The target is a STAS/SEC14 domain-containing protein from Paracoccaceae.

Target sequence: MPHRYRIQPERELATFLFNGKLTVAEGAELFLDYVRAADFNPQHVMLCDARGVTEIEASFLSIFTKVARLAPELSRFRHPVVSVVLVSNQTVFGYVRMLEQILDMTTVIKMRPVWTEEEALALAGRTELSFASLFAT

Starting nanobody, numbered sequentially along the chain: QVQLVESGGGLVQAEGSLRLSCLVSGDDIDDAALGWYRQAPGKQREFVARIYVYRPPAYADSVRGRFTISKDNSKKTLYLQMGSLQPEDTAVYYCRLARRGVYWGQGTQVTVSS

Predicted starting complex, target first:
């Protein structure tokens, strides 16, 4: 699958990997699967590697509408939590900024787009030197 | 333009104490990931301690129980209280801020004599 997540309870962490073309529907489906997982914990930091995303099919309206429809699931997050998104191009950065703004208005999720593994690990509260061990399968 | 300036380093005898400060200008520190790192001669820079609003404070195993990280948001200052210092703690200590980019201070020398 081009888009996947892994819950790492021993690290209090959820990692997400996105590759290729990403639609709002696919992102929402992955998030729903994550929230409904048996080992889901809303206090886990979310660390997303989106450097492999080559195309996003989305608009402000489609993102806003989907976030609004996910309000019951988003309400499961009751304490501030960070979602760090490592990006490699300005288009993806822009869409993540848009989602950040929408989530800031309606949830306690603090989404942060970043450009480097060092910044991503820092904002995820990690002490590892790279993504390698956190994203190994 | 974010700048970090460390101070409080110096020469201290083993079992002594020092308090390092890191003054941040050009950004807020409330929700920043703030940390201390150190580099001894001929070694790689290593993590010492971190304070971050979204995670509990974290410490390297080698300093746990001896060092305490703290901050004062109104003074935009990060601190490292170092107790029970040993010669192995001799290093240049750097503060780091991550919020809207990653920024490092220039470092302050800590030398622990036996």
């Amino acid at each position: 699958m081009p888009h996947r997540y892994r819950i790492q309870p021993e690290r209090e962490l959820a990692t997400f990997l996105f590759n290729g073309k990403l639609t709002v529907a696919e992102g929402a489906e992955l998030f729903l699967d994550y929230v409904r997982a048996a080992d889901f914990n809303p206090q886990h930091v979310m660390l997303c590697d989106a450097r492999g995303v080559t195309e996003i099919e989305a608009s402000f309206l489609s993102i806003f509408t989907k976030v609004a429809r996910l309000a019951p699931e988003l309400s499961r997050f009751r304490h501030p939590v960070v979602s760090v998104v490592l990006v490699s191009n300005q288009t993806v950065f822009g869409y993540v900024r848009m989602l950040e703004q929408i989530l800031d208005m309606t949830t306690v999720i603090k989404m942060r787009p970043v450009w480097t593994e060092e910044e991503a690990l820092a904002l995820a509260g990690r002490t590892e030197l790279s993504f390698a061990s956190l994203f190994a399968t | 333009q974010v700048q970090l300036v460390e101070s409080g380093g110096g020469l201290v005898q083993a079992e002594g104490s020092l308090r390092l400060s890191c003054l941040v200008s050009g950004d807020d520190i409330d929700d920043a990931a703030l940390g201390w790192y150190r580099q001894a001669p001929g070694k790689q820079r290593e993590f010492v301690a971190r304070i971050y609003v979204y995670r509990p404070p974290a410490y390297a195993d080698s300093v746990r129980g001896r060092f305490t990280i703290s901050k004062d948001n109104s003074k935009k200052t990060l601190y490292l209280q170092m107790g029970s210092l040993q010669p192995e703690d001799t290093a240049v200590y750097y503060c780091r801020l991550a919020r809207r980019g990653v920024y490092w201070g220039q470092g302050t020398q800590v030398t622990v004599s036996s």

Nothing here is measured in a lab: the structures are predicted, and each effect is judged by how the model scores the interface.

The first candidate combines Asp31Tyr in CDR1 with Ala98Val in CDR3 and is expected to hurt greatly. In the starting design, binder Asp31 grazes target Arg112, and binder Ala98 lies lightly against the target helix at Ala122 and Leu123. With both enlarged, the model cannot place the nanobody reliably. Crowding is plausible, but neither edit can be blamed alone.

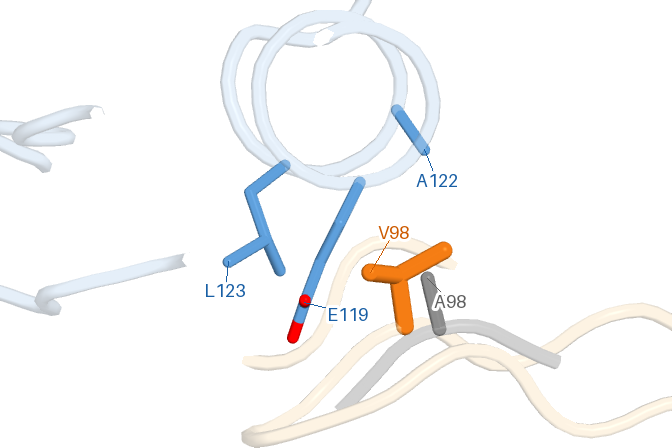
Ala98Val beside target Glu119, Ala122 and Leu123, with the old side chain gray, the new one orange and target residues blue. Here and below, any dashes link polar atoms that lie close in one sampled model; a bond that most other predictions lack is treated as absent in the text.

Asp31Tyr, Tyr52Arg and Arg96Gln together are inferior by the score to the starting design, which remains the current lead. Its CDR2 Tyr52 rests on target Leu123 and Gly125 and hydrogen-bonds to the Leu123 backbone, while its Arg96 skims target Glu118 and Ala122. The variant's placement is uncertain, so no new contacts explain the drop.

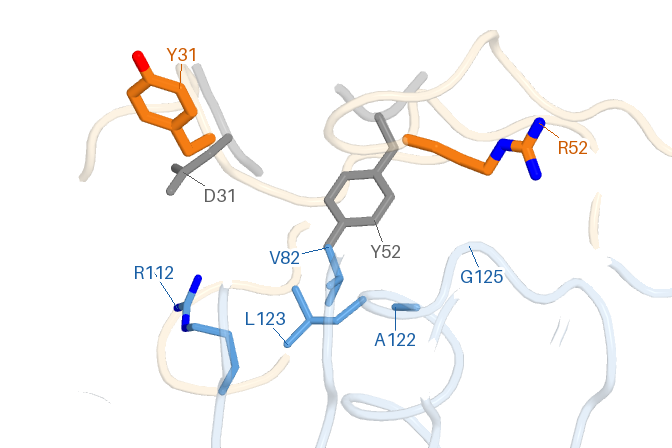
Tyr52Arg and Asp31Tyr with target Val82, Arg112, Ala122, Leu123 and Gly125.

With Tyr52Ala, Tyr54Phe and Arg99Tyr, the score is about level and the current lead stays. Binder Ala52 gives up the tyrosine's hydrogen bond and packing, Phe54 keeps a ring on target Pro80 and Lys110, and position 99 remains marginal. Elsewhere, binder Ala33 settles on target Leu123, Arg55 bonds to the backbone of target Gln43, and the Arg100 backbone bonds to target Glu119. Gains and losses may cancel.

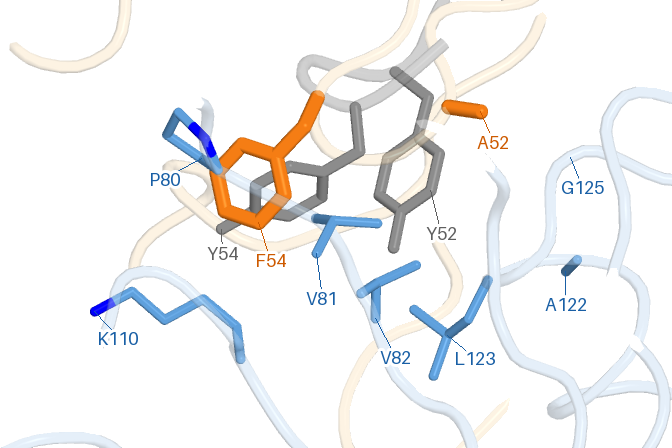
Tyr54Phe and Tyr52Ala with target Pro80, Val81, Val82, Lys110, Leu123 and Gly125.

Val53Pro, alone in CDR2, is far inferior by the score. The valine has no consistent target contact, yet the proline variant finds no dependable binding position. Proline restricts the backbone and removes its amide hydrogen, so it may distort the loop that presents the neighboring contact residues.

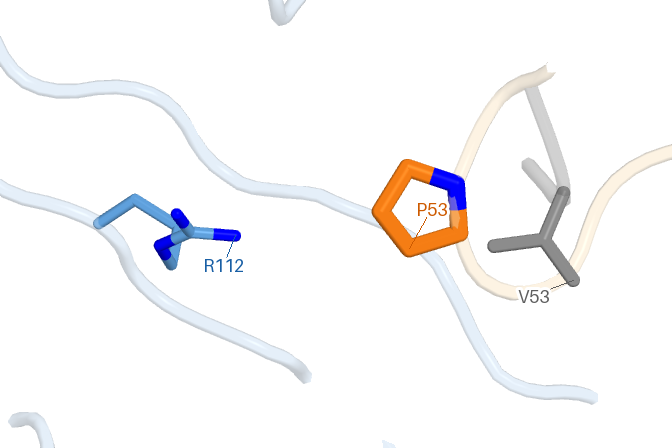
Val53Pro shown with target Arg112.

Tyr52Ala and Tyr54Phe return, now with Asn replacing arginine in the edit Arg100Asn. The set is expected to help, and all three pass into the current lead. Binder Ala52 only brushes target Gly125, and Phe54 lies on target Pro80, Val81 and Lys110, where tyrosine met Val82 instead of Val81. Binder Arg100 sat near the similarly charged target Arg97, whereas neutral Asn100 just grazes target Glu119. Binder Ala33, Arg55 and Arg96 gain packing on target Leu123, Val45 and Ala122, respectively. Relief of charge repulsion is a reasonable inference, although this candidate also differs from the earlier trio by keeping Arg99.

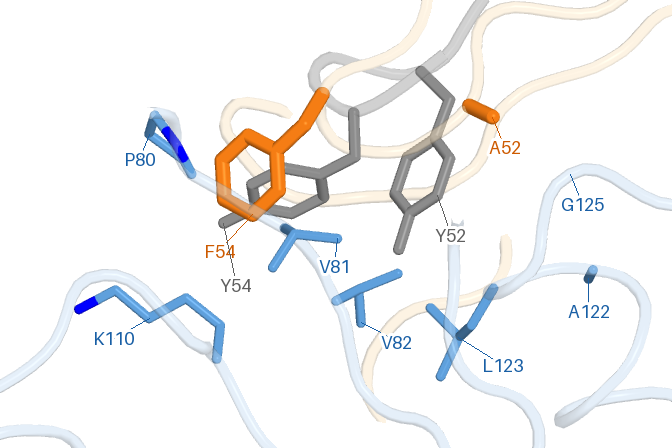
Tyr54Phe and Tyr52Ala among target Pro80, Val81, Lys110, Ala122, Leu123 and Gly125.

Val102Tyr is expected to hurt severely. In CDR3, Val102 sits against target helix residues Glu118 and Glu119, and with tyrosine the predicted complex becomes unreliable. Glutamate has a short hydrocarbon stem on which a small nonpolar group can rest, and a large ring may not fit there.

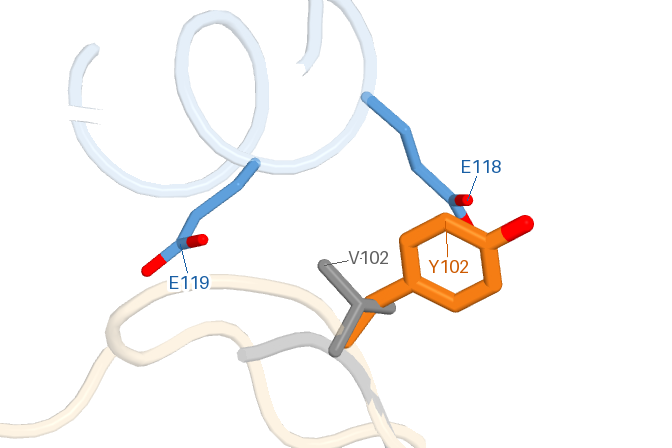
Val102Tyr laid onto the earlier design's pose, beside target Glu118 and Glu119.

The score rates Phe54Met far inferior to the current lead. The binder's ring covers target Pro80, Val81 and Lys110, while methionine yields no trustworthy arrangement. Being hydrophobic seems insufficient here: a flat, rigid ring probably matches the proline and the lysine stem better than a flexible chain does.

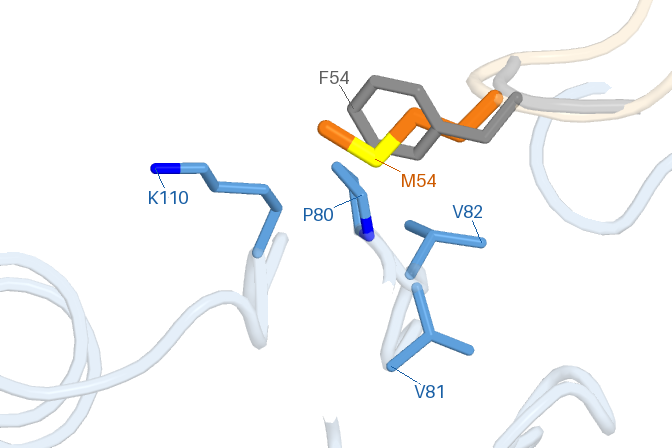
Phe54Met with target Pro80, Val81, Val82 and Lys110.

A candidate carrying Arg50Ser, Asn100Gly and Gly101Leu is expected to hurt a great deal. Beforehand, binder Arg50 bonds to the backbone of target Gly125, and the Gly101 backbone bonds to target Glu119, which Asn100 hardly reaches. Afterward, the model settles on no clear placement. Serine may be too short, or moving the glycine may reshape CDR3, but these effects cannot be separated.

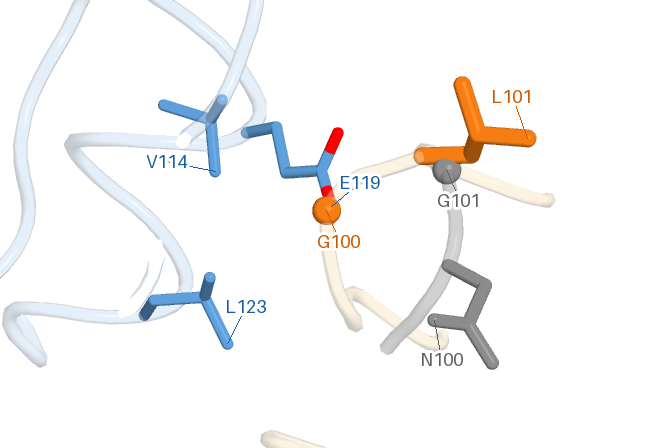
Asn100Gly and Gly101Leu laid onto the earlier design's pose, near target Val114, Glu119 and Leu123.

Asp31Glu with Arg96Lys is superior by the score, and both edits are carried forward. Binder position 31 keeps the backbone hydrogen bond it now makes to target Arg112. Where Arg96 leaned on target Ala122, Lys96 lies against target Glu118 and forms a salt bridge with it, while binder Arg55 loses its packing on target Val45. The new charge pair looks favorable, but this comparison does not isolate it.

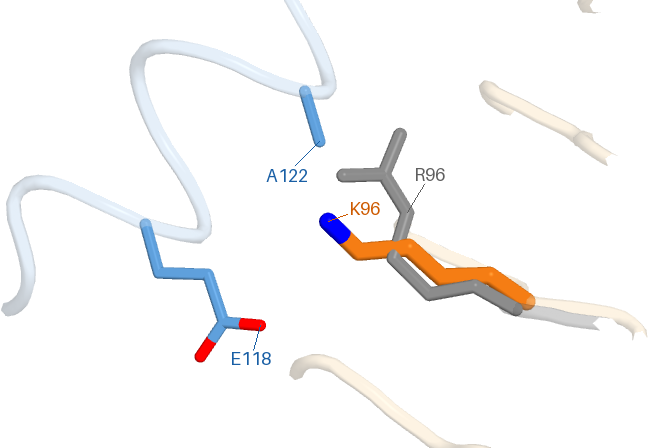
Arg96Lys beside target Glu118 and Ala122.

Arg55Ser is expected to hurt substantially. This CDR2 arginine forms a salt bridge with target Glu12 and a hydrogen bond to the backbone of target Gln43. Serine holds no lasting contact, and binder Ala98 also loses its packing on target Leu123. Arginine's reach and charge probably help secure this side of the interface.

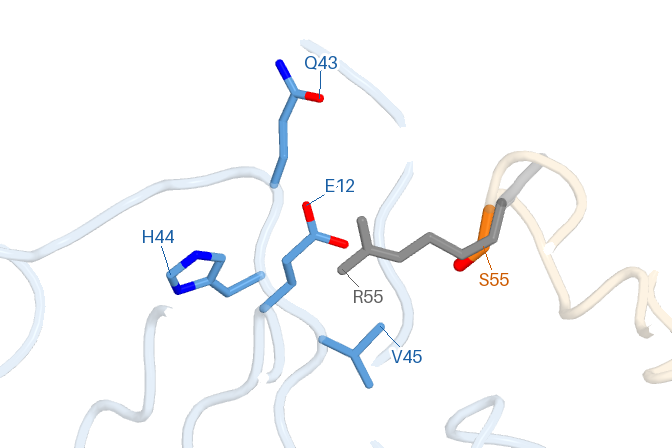
Arg55Ser with target Glu12, Gln43, His44 and Val45.

Combining Arg55Val, Ala98Met and Arg99Lys gives a candidate far inferior by the score. The nanobody shifts: position 55 leaves target Glu12 and Gln43 for Ala124 and Gly125, position 98 moves from target Leu123 to Glu118, Glu119 and Ala122, and position 99 loses its backbone bond to target Arg112. Binder Glu31 gains a salt bridge with target Arg112 and binder Arg50 changes partners, but Ala33 and Phe47 come off target Leu123 and Thr127. New contacts need not compensate for those they displace.

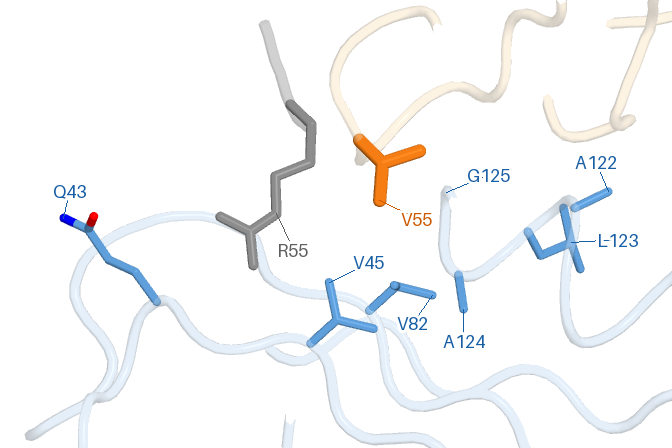
Arg55Val with target Gln43, Val45, Val82 and Ala122 through Gly125.

Val102Lys is expected to hurt sharply. A positive charge might seem suited to target Glu118 and Glu119, on which the valine rests, yet the model can no longer position the binder with confidence. As with tyrosine, the likelier reading is that this spot needs a compact shape.

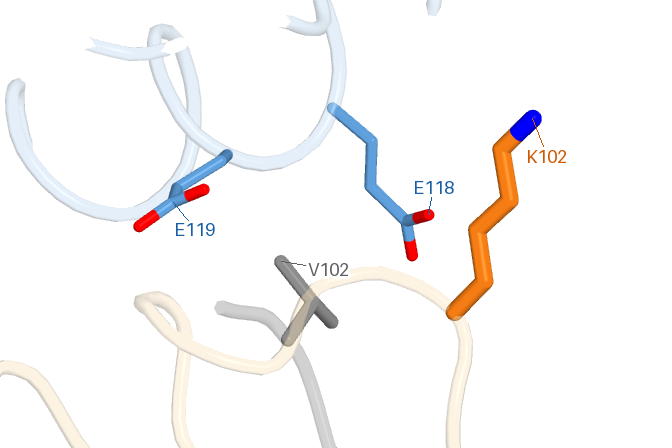
Val102Lys laid onto the earlier design's pose, with target Glu118 and Glu119.

The reversal Lys96Arg leaves the score essentially unchanged, so the current lead keeps lysine. Arginine gives up the salt bridge to target Glu118 and returns to target Ala122. The two arrangements appear comparable, which cautions against crediting the earlier gain to that salt bridge alone.

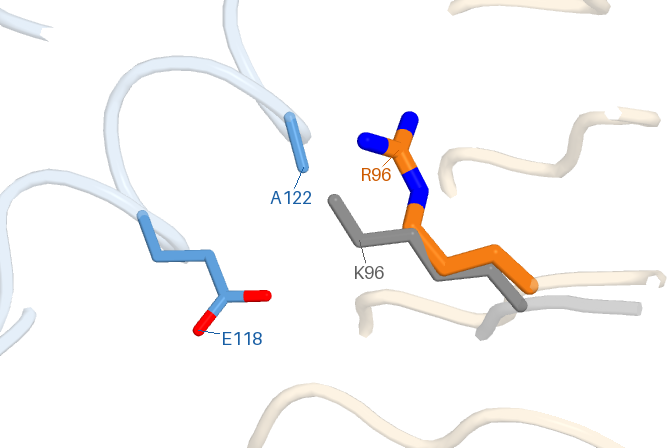
Lys96Arg beside target Glu118 and Ala122.

Glu31Asp, Phe54Tyr and Val102Leu are together far inferior by the score. Binder Asp31 keeps the backbone bond to target Arg112 and adds a salt bridge, and Leu102 still rests on target Glu118 and Glu119. Binder Tyr54 lacks the contact with target Val81, and Lys96 loses its bridge to target Glu118. These modest differences do not readily explain so large a drop.

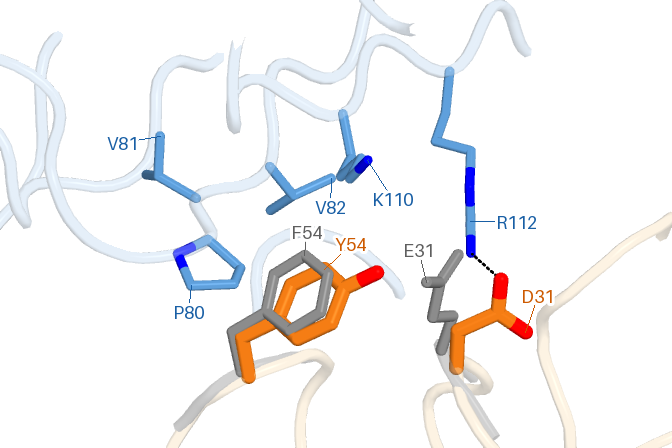
Phe54Tyr and Glu31Asp with target Pro80, Val81, Val82, Lys110 and Arg112.

In CDR1, Ala33Met is expected to hurt badly. The alanine's methyl group sits directly on target Leu123, and the methionine variant has no convincing docked position. There is probably little room for a longer side chain.

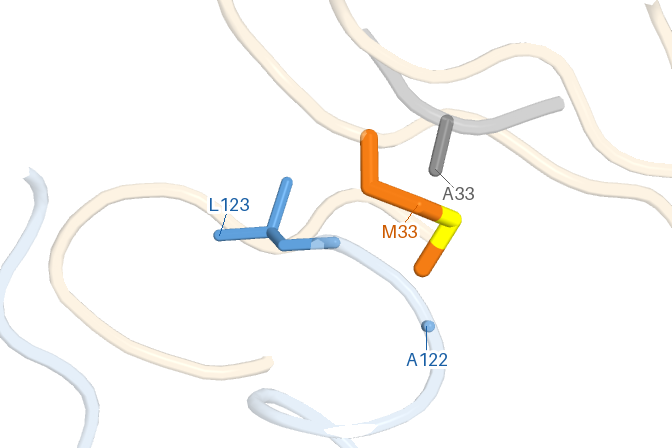
Ala33Met next to target Ala122 and Leu123.

Ala33Ile also comes out far inferior by the score. Replacing the methyl on target Leu123 with a branched group again leaves the complex uncertain. Since flexible and branched hydrophobic residues both fare poorly, size is the likely limit.

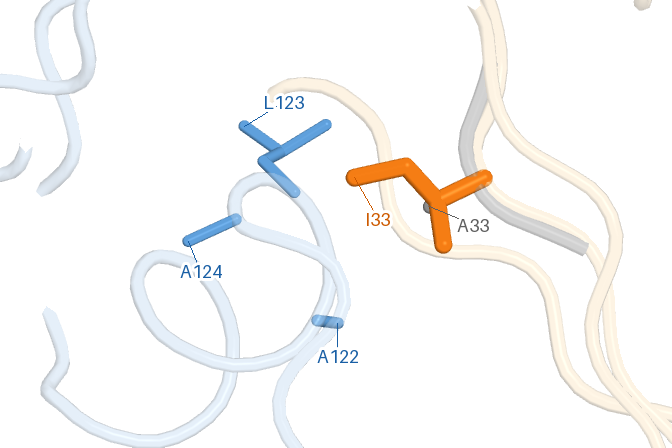
Ala33Ile laid onto the earlier design's pose, near target Ala122, Leu123 and Ala124.

Arg50Lys is expected to help, and it joins the current lead. Lysine keeps this CDR2 position's hydrogen bond to the backbone of target Gly125, without arginine's packing on that residue. Its smaller charged tip may suit the target loop better, although no added contact accounts for the gain.

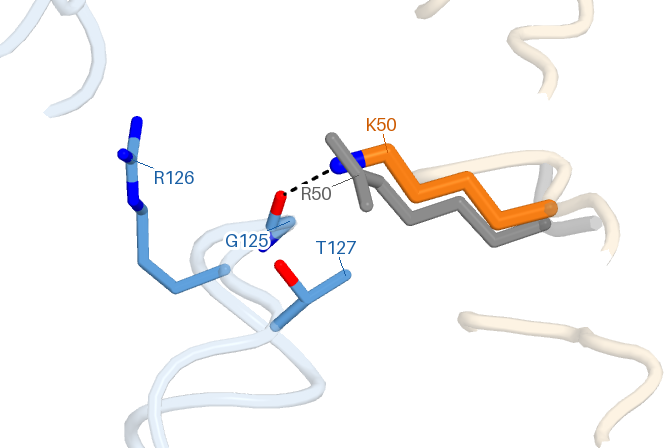
Arg50Lys with target Gly125, Arg126 and Thr127.

Ala33Arg, Val53Ala and Val102Ile together are expected to hurt heavily. In the current lead, Ala33 rests on target Leu123, Val53 grazes that same residue, and Val102 lies on target Glu118 and Glu119. The variant cannot be placed reliably. A bulky residue at binder position 33 could be enough, given the earlier results, so isoleucine at 102 cannot be judged separately.

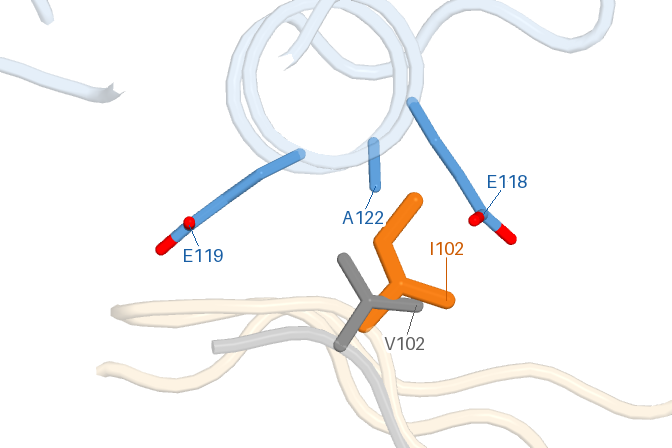
Val102Ile laid onto the earlier design's pose, beside target Glu118, Glu119 and Ala122.

The best design overall carries Asp31Glu, Arg50Lys, Tyr52Ala, Tyr54Phe, Arg96Lys and Arg100Asn. It is far superior to the start by the score, and its interface is predicted with confidence.

Final sequence: QVQLVESGGGLVQAEGSLRLSCLVSGDDIDEAALGWYRQAPGKQREFVAKIAVFRPPAYADSVRGRFTISKDNSKKTLYLQMGSLQPEDTAVYYCKLARNGVYWGQGTQVTVSS

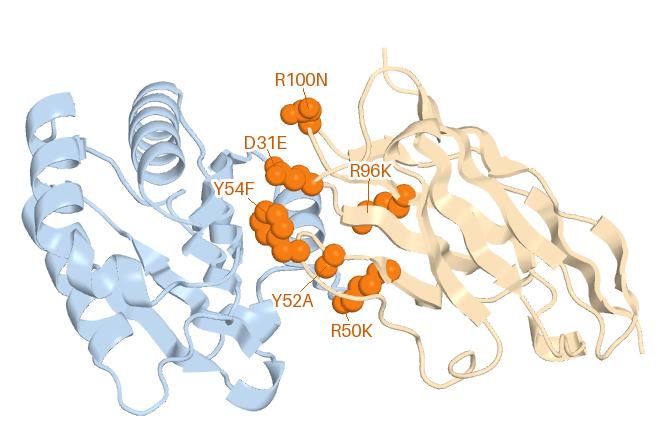
The whole final complex, with the target pale blue, the binder pale orange and side chains that differ from the start as orange spheres.

The predictions favor a binder that fits closely against the target's Glu118 to Leu123 helix and the loop after it. That means small alanines at binder positions 33 and 98 against target Leu123, and compact Val102 against target Glu118 and Glu119. Binder position 96 accepts lysine or arginine, framework Trp104 hydrogen-bonds to target Glu118, and the backbones of binder Arg99 and Gly101 bond to target Arg112 and Glu119.

Around this core, they favor an aromatic ring at binder position 54, here phenylalanine, on target Pro80, Val81 and Lys110, with framework Phe47 retained on target Thr127. Long, positively charged donors suit the target's loop backbone: binder Lys50 reaches Gly125, and binder Arg55 reaches Gln43. Small Ala52 and neutral Asn100 in the binder are supported only as part of a combination. The predictions argue against bulk at binder position 33, proline at 53, losing the ring at 54, shortening Arg55, and tyrosine or lysine at 102.